The target is an HTH tetR-type domain-containing protein from Actinomycetes.

Target sequence: MSLNSAGVARRRRGPALEEALLDAAWTELTERGYDELTIDGVAVRAGTSRAVLYRRWPNKQELVLAAVAHEVAKDVVVAPDTGSLRGDAIALLRQANKVRVGLVVPLLTRLGGFYQQTGSSLADLETLVRGRRDAALNQAIQRAIDRGEIEPDQVTERIARLPVDLFRYEVLMTLRPLPDEAIEEIVDTVWLPLLERRNGS

Starting nanobody, numbered sequentially like the target: QVQLVESGGGLVQAGGSLRLSCAASGSTDSIVVMGWYRQAPGKQRELVAAIFSSGNINYADSVKGRFTLSRDNAKNTVYLQMNSLKPEDTAVYYCNVLSLGQYWGQGTQVTVSS

All structures and binding effects described here are computed predictions, not measurements.

In the starting binder, I31 grazes target T127, V32 rests against target D124, T127 and L128, and F52 lies on target T118, S120 and D124. What is the impact of I31L+V32M+F52T on predicted binding strength?

Result: Predicted binding strength decreases sharply, and the model cannot place the variant reliably. No single substitution can be blamed.

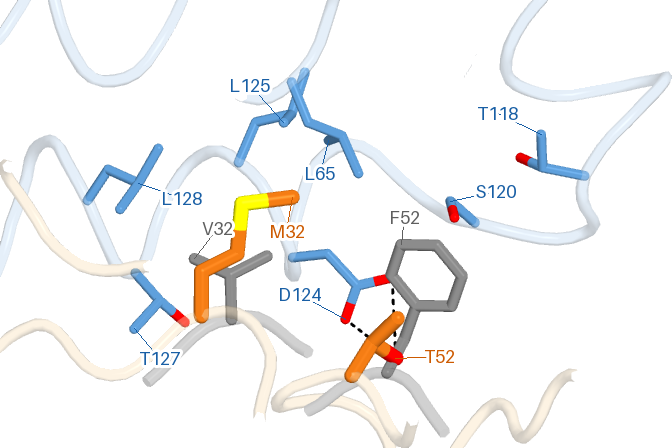
V32M and F52T near target T118, S120, D124 and L128, with old side chains gray, new ones orange and target residues blue. Here and below, any dashes link polar atoms that lie close in one sampled model; a bond that most other predictions lack is treated as absent in the text.

Is V32L alone, at that CDR1 contact with target D124, T127 and L128, expected to be affinity-enhancing or affinity-reducing?

Result: Expected to be strongly reducing. No dependable binding mode emerges. Leucine is also hydrophobic but reaches further, which suggests a tight space.

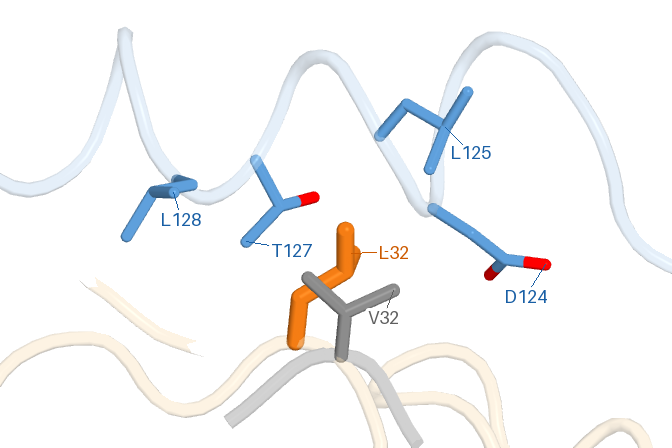
V32L beside target D124, L125, T127 and L128.

Binder F52, in CDR2, covers target T118, S120 and D124. Can the F52Y variant out-bind the running best in the prediction?

Result: Yes, it is predicted to, and becomes the running best. Tyrosine touches the same residues. Its hydroxyl may suit these polar surroundings, though no new hydrogen bond appears.

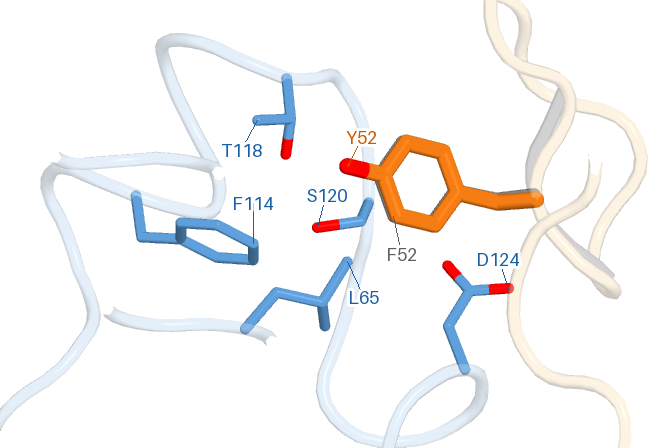
F52Y beside target T118, S120 and D124.

Binder I31 skims target T127, N58 hydrogen-bonds to target Q61, and L100 contacts target V72, A73, L128 and R132. How would you characterise the impact of I31F+N58L+L100V on the modelled bound state?

Result: The modelled bound state is severely destabilised, and its geometry is uncertain. Losing a hydrogen-bonding group, shortening residue 100 or enlarging residue 31 could each contribute.

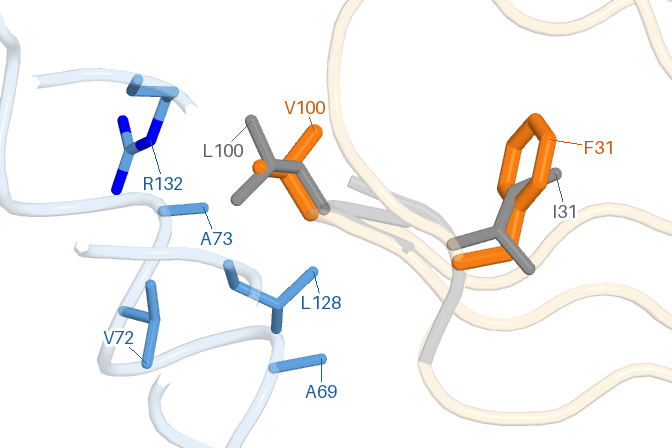
L100V and I31F, with target V72, A73, L128 and R132.

Binder S30 only brushes target T127, L128, G131 and R132. What does S30N do to predicted binding strength?

Result: Predicted binding strength is essentially unaffected, and serine stays. Asparagine hydrogen-bonds to the backbone of target T127, but at the edge of the interface this may merely replace a bond to water.

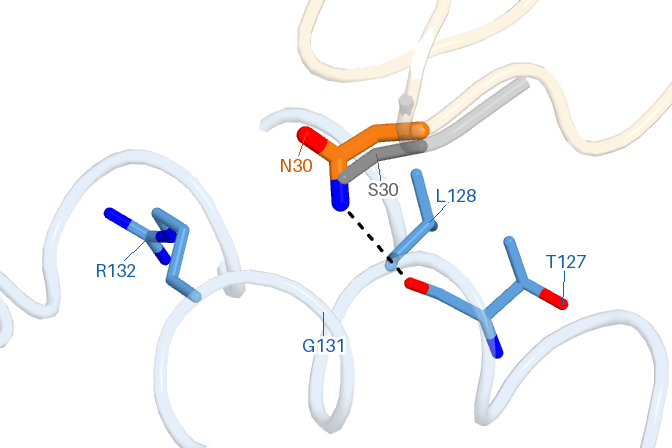
S30N beside target T127, L128, G131 and R132.

Binder S53 hydrogen-bonds to target D124 and T127, and also engages D124 through a backbone bond. Is S53V expected to enhance or reduce affinity?

Result: Expected to be enhancing, so V53 joins Y52 in the running best. Valine keeps the backbone bond and nestles against target D124, suggesting that the serine hydroxyl is dispensable. Elsewhere, binder R45 gains a salt bridge to target E62, while hydrogen bonds from binder Y37 to target E62 and binder Q102 to target W57 disappear.

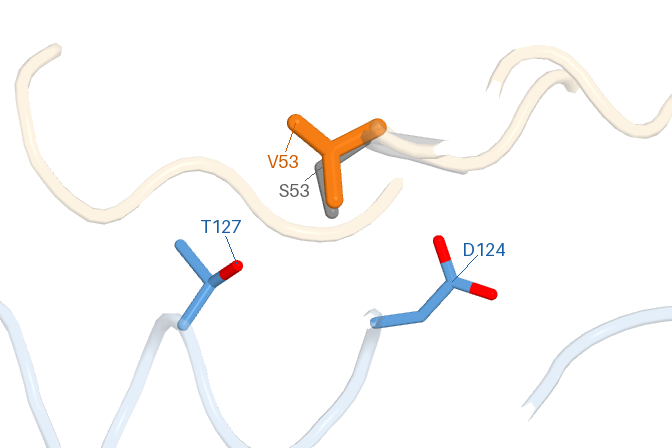
S53V beside target D124 and T127.

Binder V53 now sits on target D124, while in CDR3, L98 rests on target L65 and A69, and S99 lightly touches target A69 and L128. Can V53I+L98N+S99R out-bind the running best in the model?

Result: No, it is predicted to fall far short, with no trustworthy placement. A polar amide facing hydrophobic target residues is one possible cause, and added bulk at 53 or 99 is another.

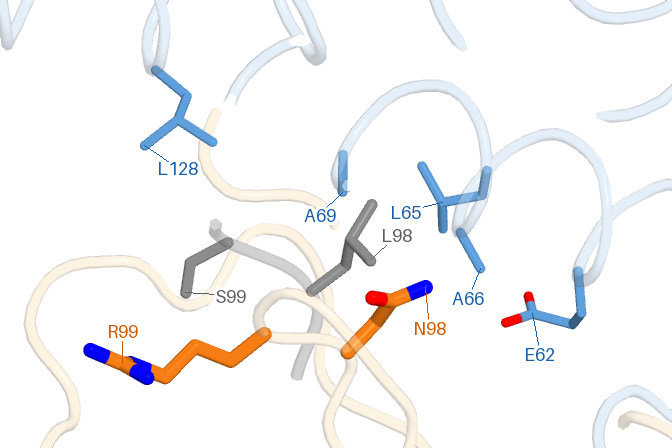
L98N and S99R near target L65, A69 and L128.

Binder V32 contacts target D124 and L128, Y52 covers target T118, S120 and D124, and L100 meets target V72 and R132. How does V32T+Y52F+L100V affect the modelled bound state?

Result: The modelled bound state is greatly destabilised, and the docking is unresolved. Y52F undoes an earlier gain, but the starting design docks with phenylalanine, so the two other substitutions probably share responsibility.

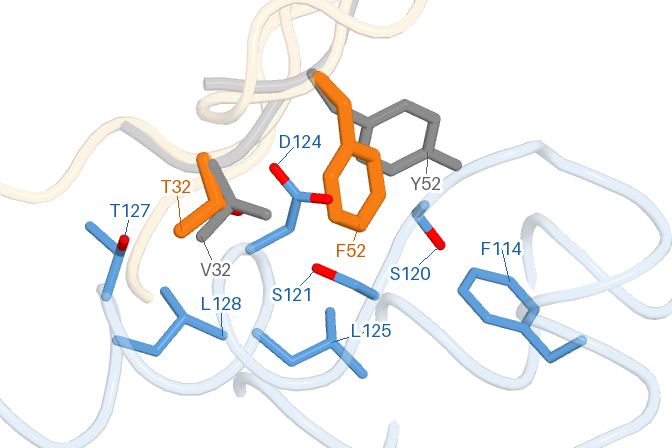
Y52F and V32T, laid onto the earlier design's pose, near target S120, D124 and L128.

Binder N56 lies against target G119 and hydrogen-bonds to its backbone. What is the impact of N56K on predicted binding strength?

Result: Predicted binding strength drops steeply, leaving no credible arrangement of the complex. A long, charged lysine may be hard to accommodate so near the target's loop.

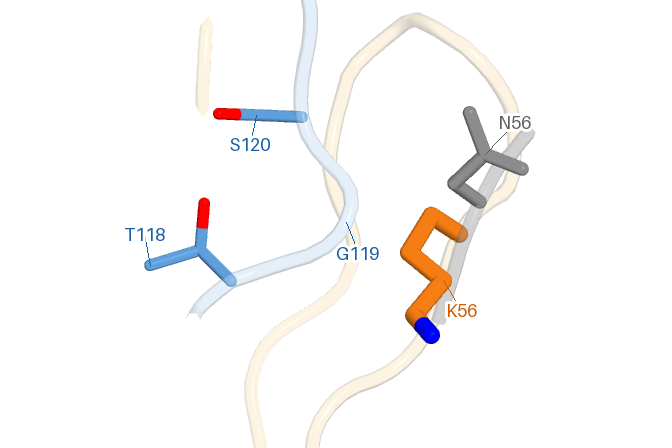
N56K beside target T118, G119 and S120.

Binder L100 leans on target V72 and R132. Is L100E expected to be affinity-enhancing or affinity-reducing?

Result: Expected to be reducing. Glutamate only grazes target A69, A73, L128 and R132, and forms no salt bridge with the arginine. This patch seems to reward hydrophobic coverage over an opposite charge.

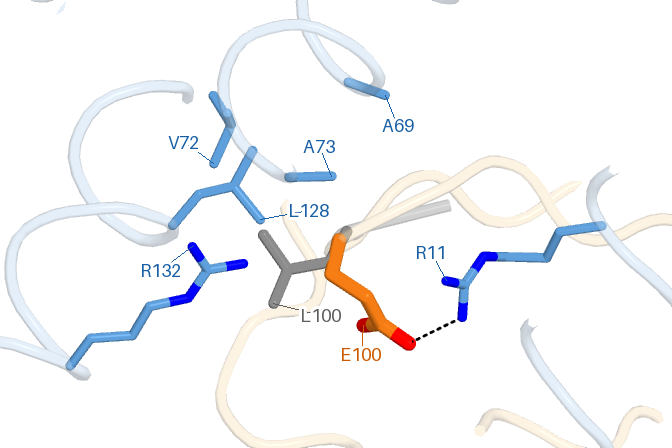
L100E near target A69, V72, A73, L128 and R132.

The ring of binder Y52 spans target T118, S120 and D124. Can the Y52N variant out-bind the running best in the prediction?

Result: No, its predicted binding is far weaker, and its position cannot be pinned down. Asparagine offers polarity without a broad, flat face, so polarity alone appears insufficient.

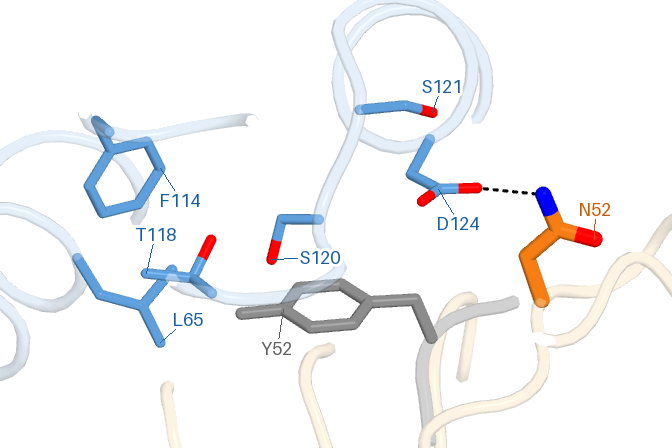
Y52N beside target T118, S120 and D124.

Binder S54 makes backbone and side-chain hydrogen bonds with target D124, L98 contacts target L65 and A69, and S99 skims target A69 and L128. How would you characterise the impact of S54R+L98R+S99N on the modelled bound state?

Result: The modelled bound state is heavily destabilised, with no convincing fit. The arginines may crowd or poorly match these sites, though the three effects cannot be separated.

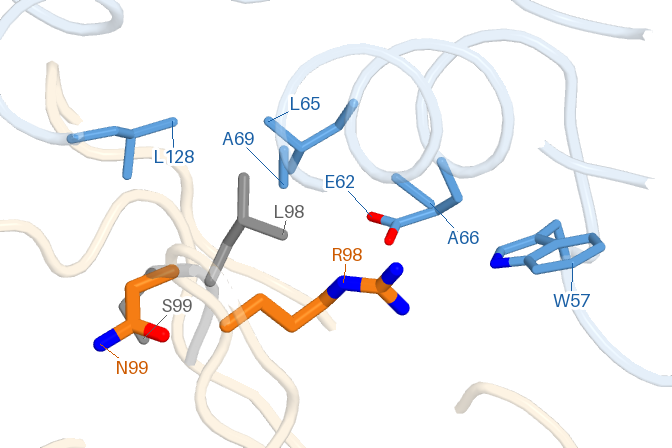
L98R and S99N near target E62, L65, A69 and L128.

What does Y52M, replacing the binder ring that lies on target T118, S120 and D124, do to predicted binding strength?

Result: Predicted binding strength decreases greatly. Methionine keeps just a faint touch on target S120. Binder V32 loses target D124 and binder R45 loses target R56 and P58, despite gains at target E62 and A73. Together with Y52N, this suggests that the aromatic shape matters.

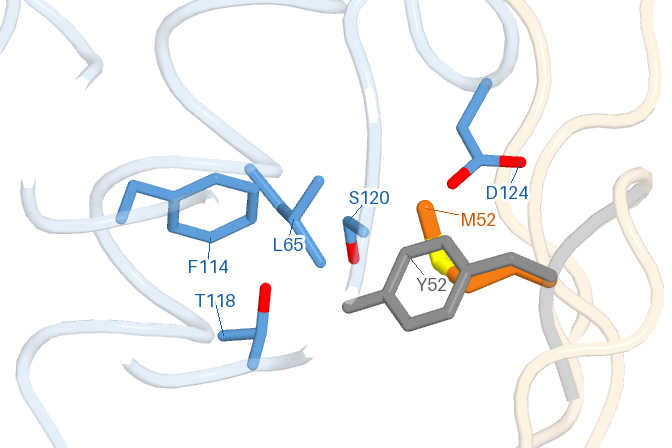
Y52M near target T118, S120 and D124.

Binder N56 bonds to the backbone of target G119, N58 now rests on target T118, and L100 touches target V72 and R132. Is N56A+N58Q+L100F expected to enhance or reduce affinity?

Result: Expected to be enhancing, and all three substitutions enter the running best. F100 covers target V72, A73, L128 and R132, while Q58 hydrogen-bonds to target Q61 and keeps T118. A56 gives up the bond to target G119, so that bond is not essential here. Binder Q44 and Q102 also gain contact with target P58 and A66, respectively. Wider hydrophobic coverage and glutamine's longer reach may both help, but neither is tested alone.

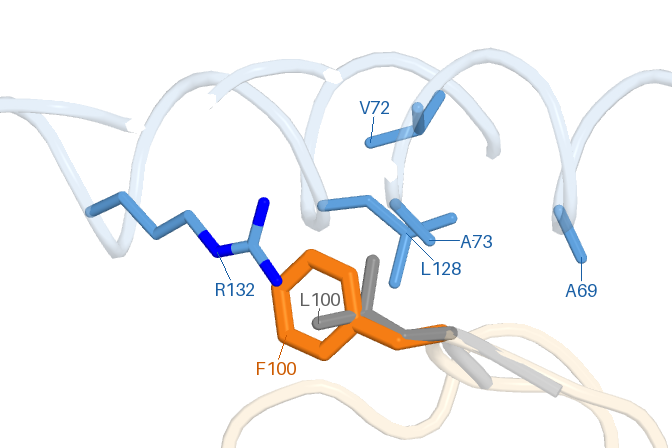
L100F beside target V72, A73, L128 and R132.

Binder L98 sits against target L65 and A69. Can the L98Y variant out-bind the running best in the model?

Result: No, it is predicted to fall well short. Tyrosine contacts target L65 and A66 but leaves A69, and binder Q102 loses its contact with target A66. The ring is probably too bulky for this spot on the helix.

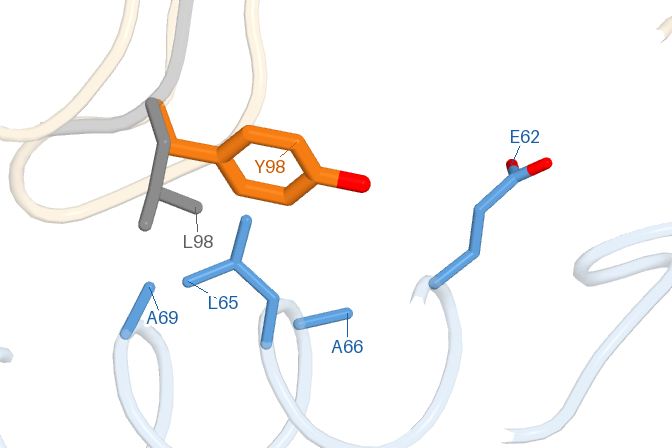
L98Y beside target L65, A66 and A69.

Binder V53 touches target D124 and holds it with a backbone hydrogen bond. How does V53P affect the modelled bound state?

Result: The modelled bound state is destabilised. The binder shifts, P53 makes no lasting contact, and binder V32, Q44 and Q102 lose contacts too. Proline lacks a backbone NH to donate to aspartate, which is a likely cause.

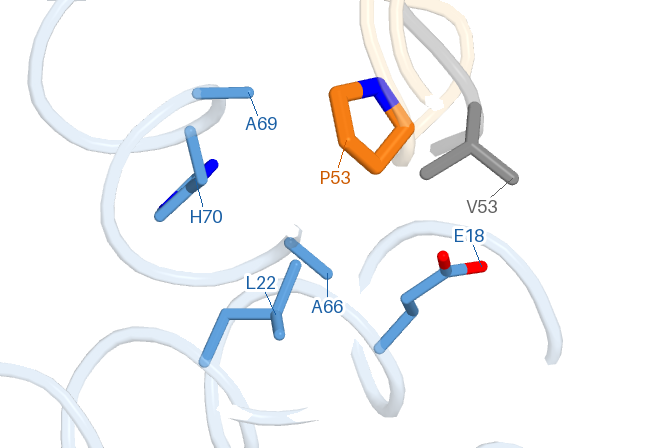
V53P, with the old binder laid onto the new pose, and target E18, L22, A66, A69 and H70.

Binder L98 makes hydrophobic contact with target L65 and A69. What is the impact of L98K on predicted binding strength?

Result: Predicted binding strength decreases. Lysine forms a salt bridge with target E62 and keeps L65, but leaves A69. Binder Y37 and A56 gain contacts, while V32, Q44 and R45 lose some. The charge pair apparently cannot make up for leucine's fit.

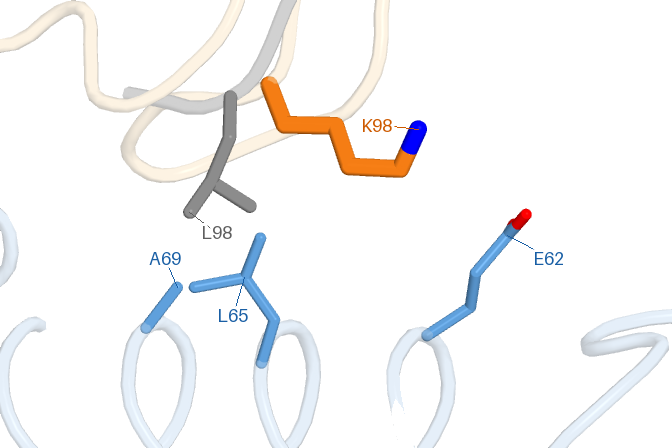
L98K beside target E62, L65 and A69.

The best design overall carries F52Y+S53V+N56A+N58Q+L100F. It is predicted to bind far better than the start, with a confidently modelled interface.

Final sequence: QVQLVESGGGLVQAGGSLRLSCAASGSTDSIVVMGWYRQAPGKQRELVAAIYVSGAIQYADSVKGRFTLSRDNAKNTVYLQMNSLKPEDTAVYYCNVLSFGQYWGQGTQVTVSS

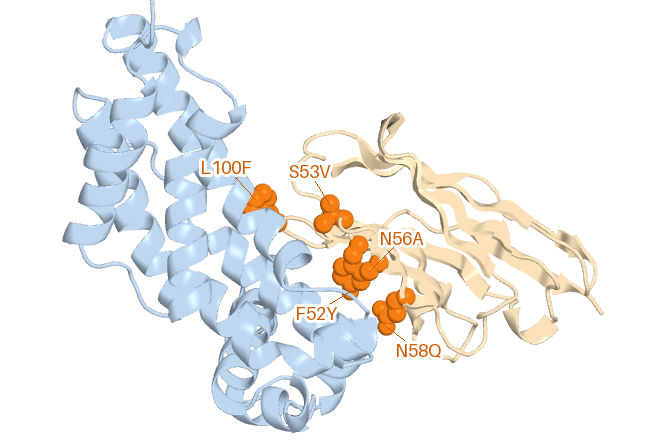
The final complex, with the target pale blue, the binder pale orange and the side chains that differ from the start as orange spheres.

Against this target, the predictions favor a binder that surrounds target D124. That means a compact valine at 32, an aromatic ring at 52 (preferably tyrosine), valine at 53 with its backbone NH available, and a hydrogen-bonding serine at 54, although 54 is never varied alone.

In CDR3, they favor leucine at 98 against target L65 and A69, and a large hydrophobic side chain at 100 over target V72, A73, L128 and R132. Phenylalanine at 100, alanine at 56 and glutamine at 58 are supported as a set. The unchanged binder framework residues Y37, Q44 and R45 complete the interface around target R56, P58 and E62.

The predictions argue against lengthening residue 32, removing the ring at 52, or placing proline at 53, lysine at 56, tyrosine at 98 or glutamate at 100. A new polar contact is no guarantee: neither the hydrogen bond from binder N30 nor the salt bridge from binder K98 improves predicted binding.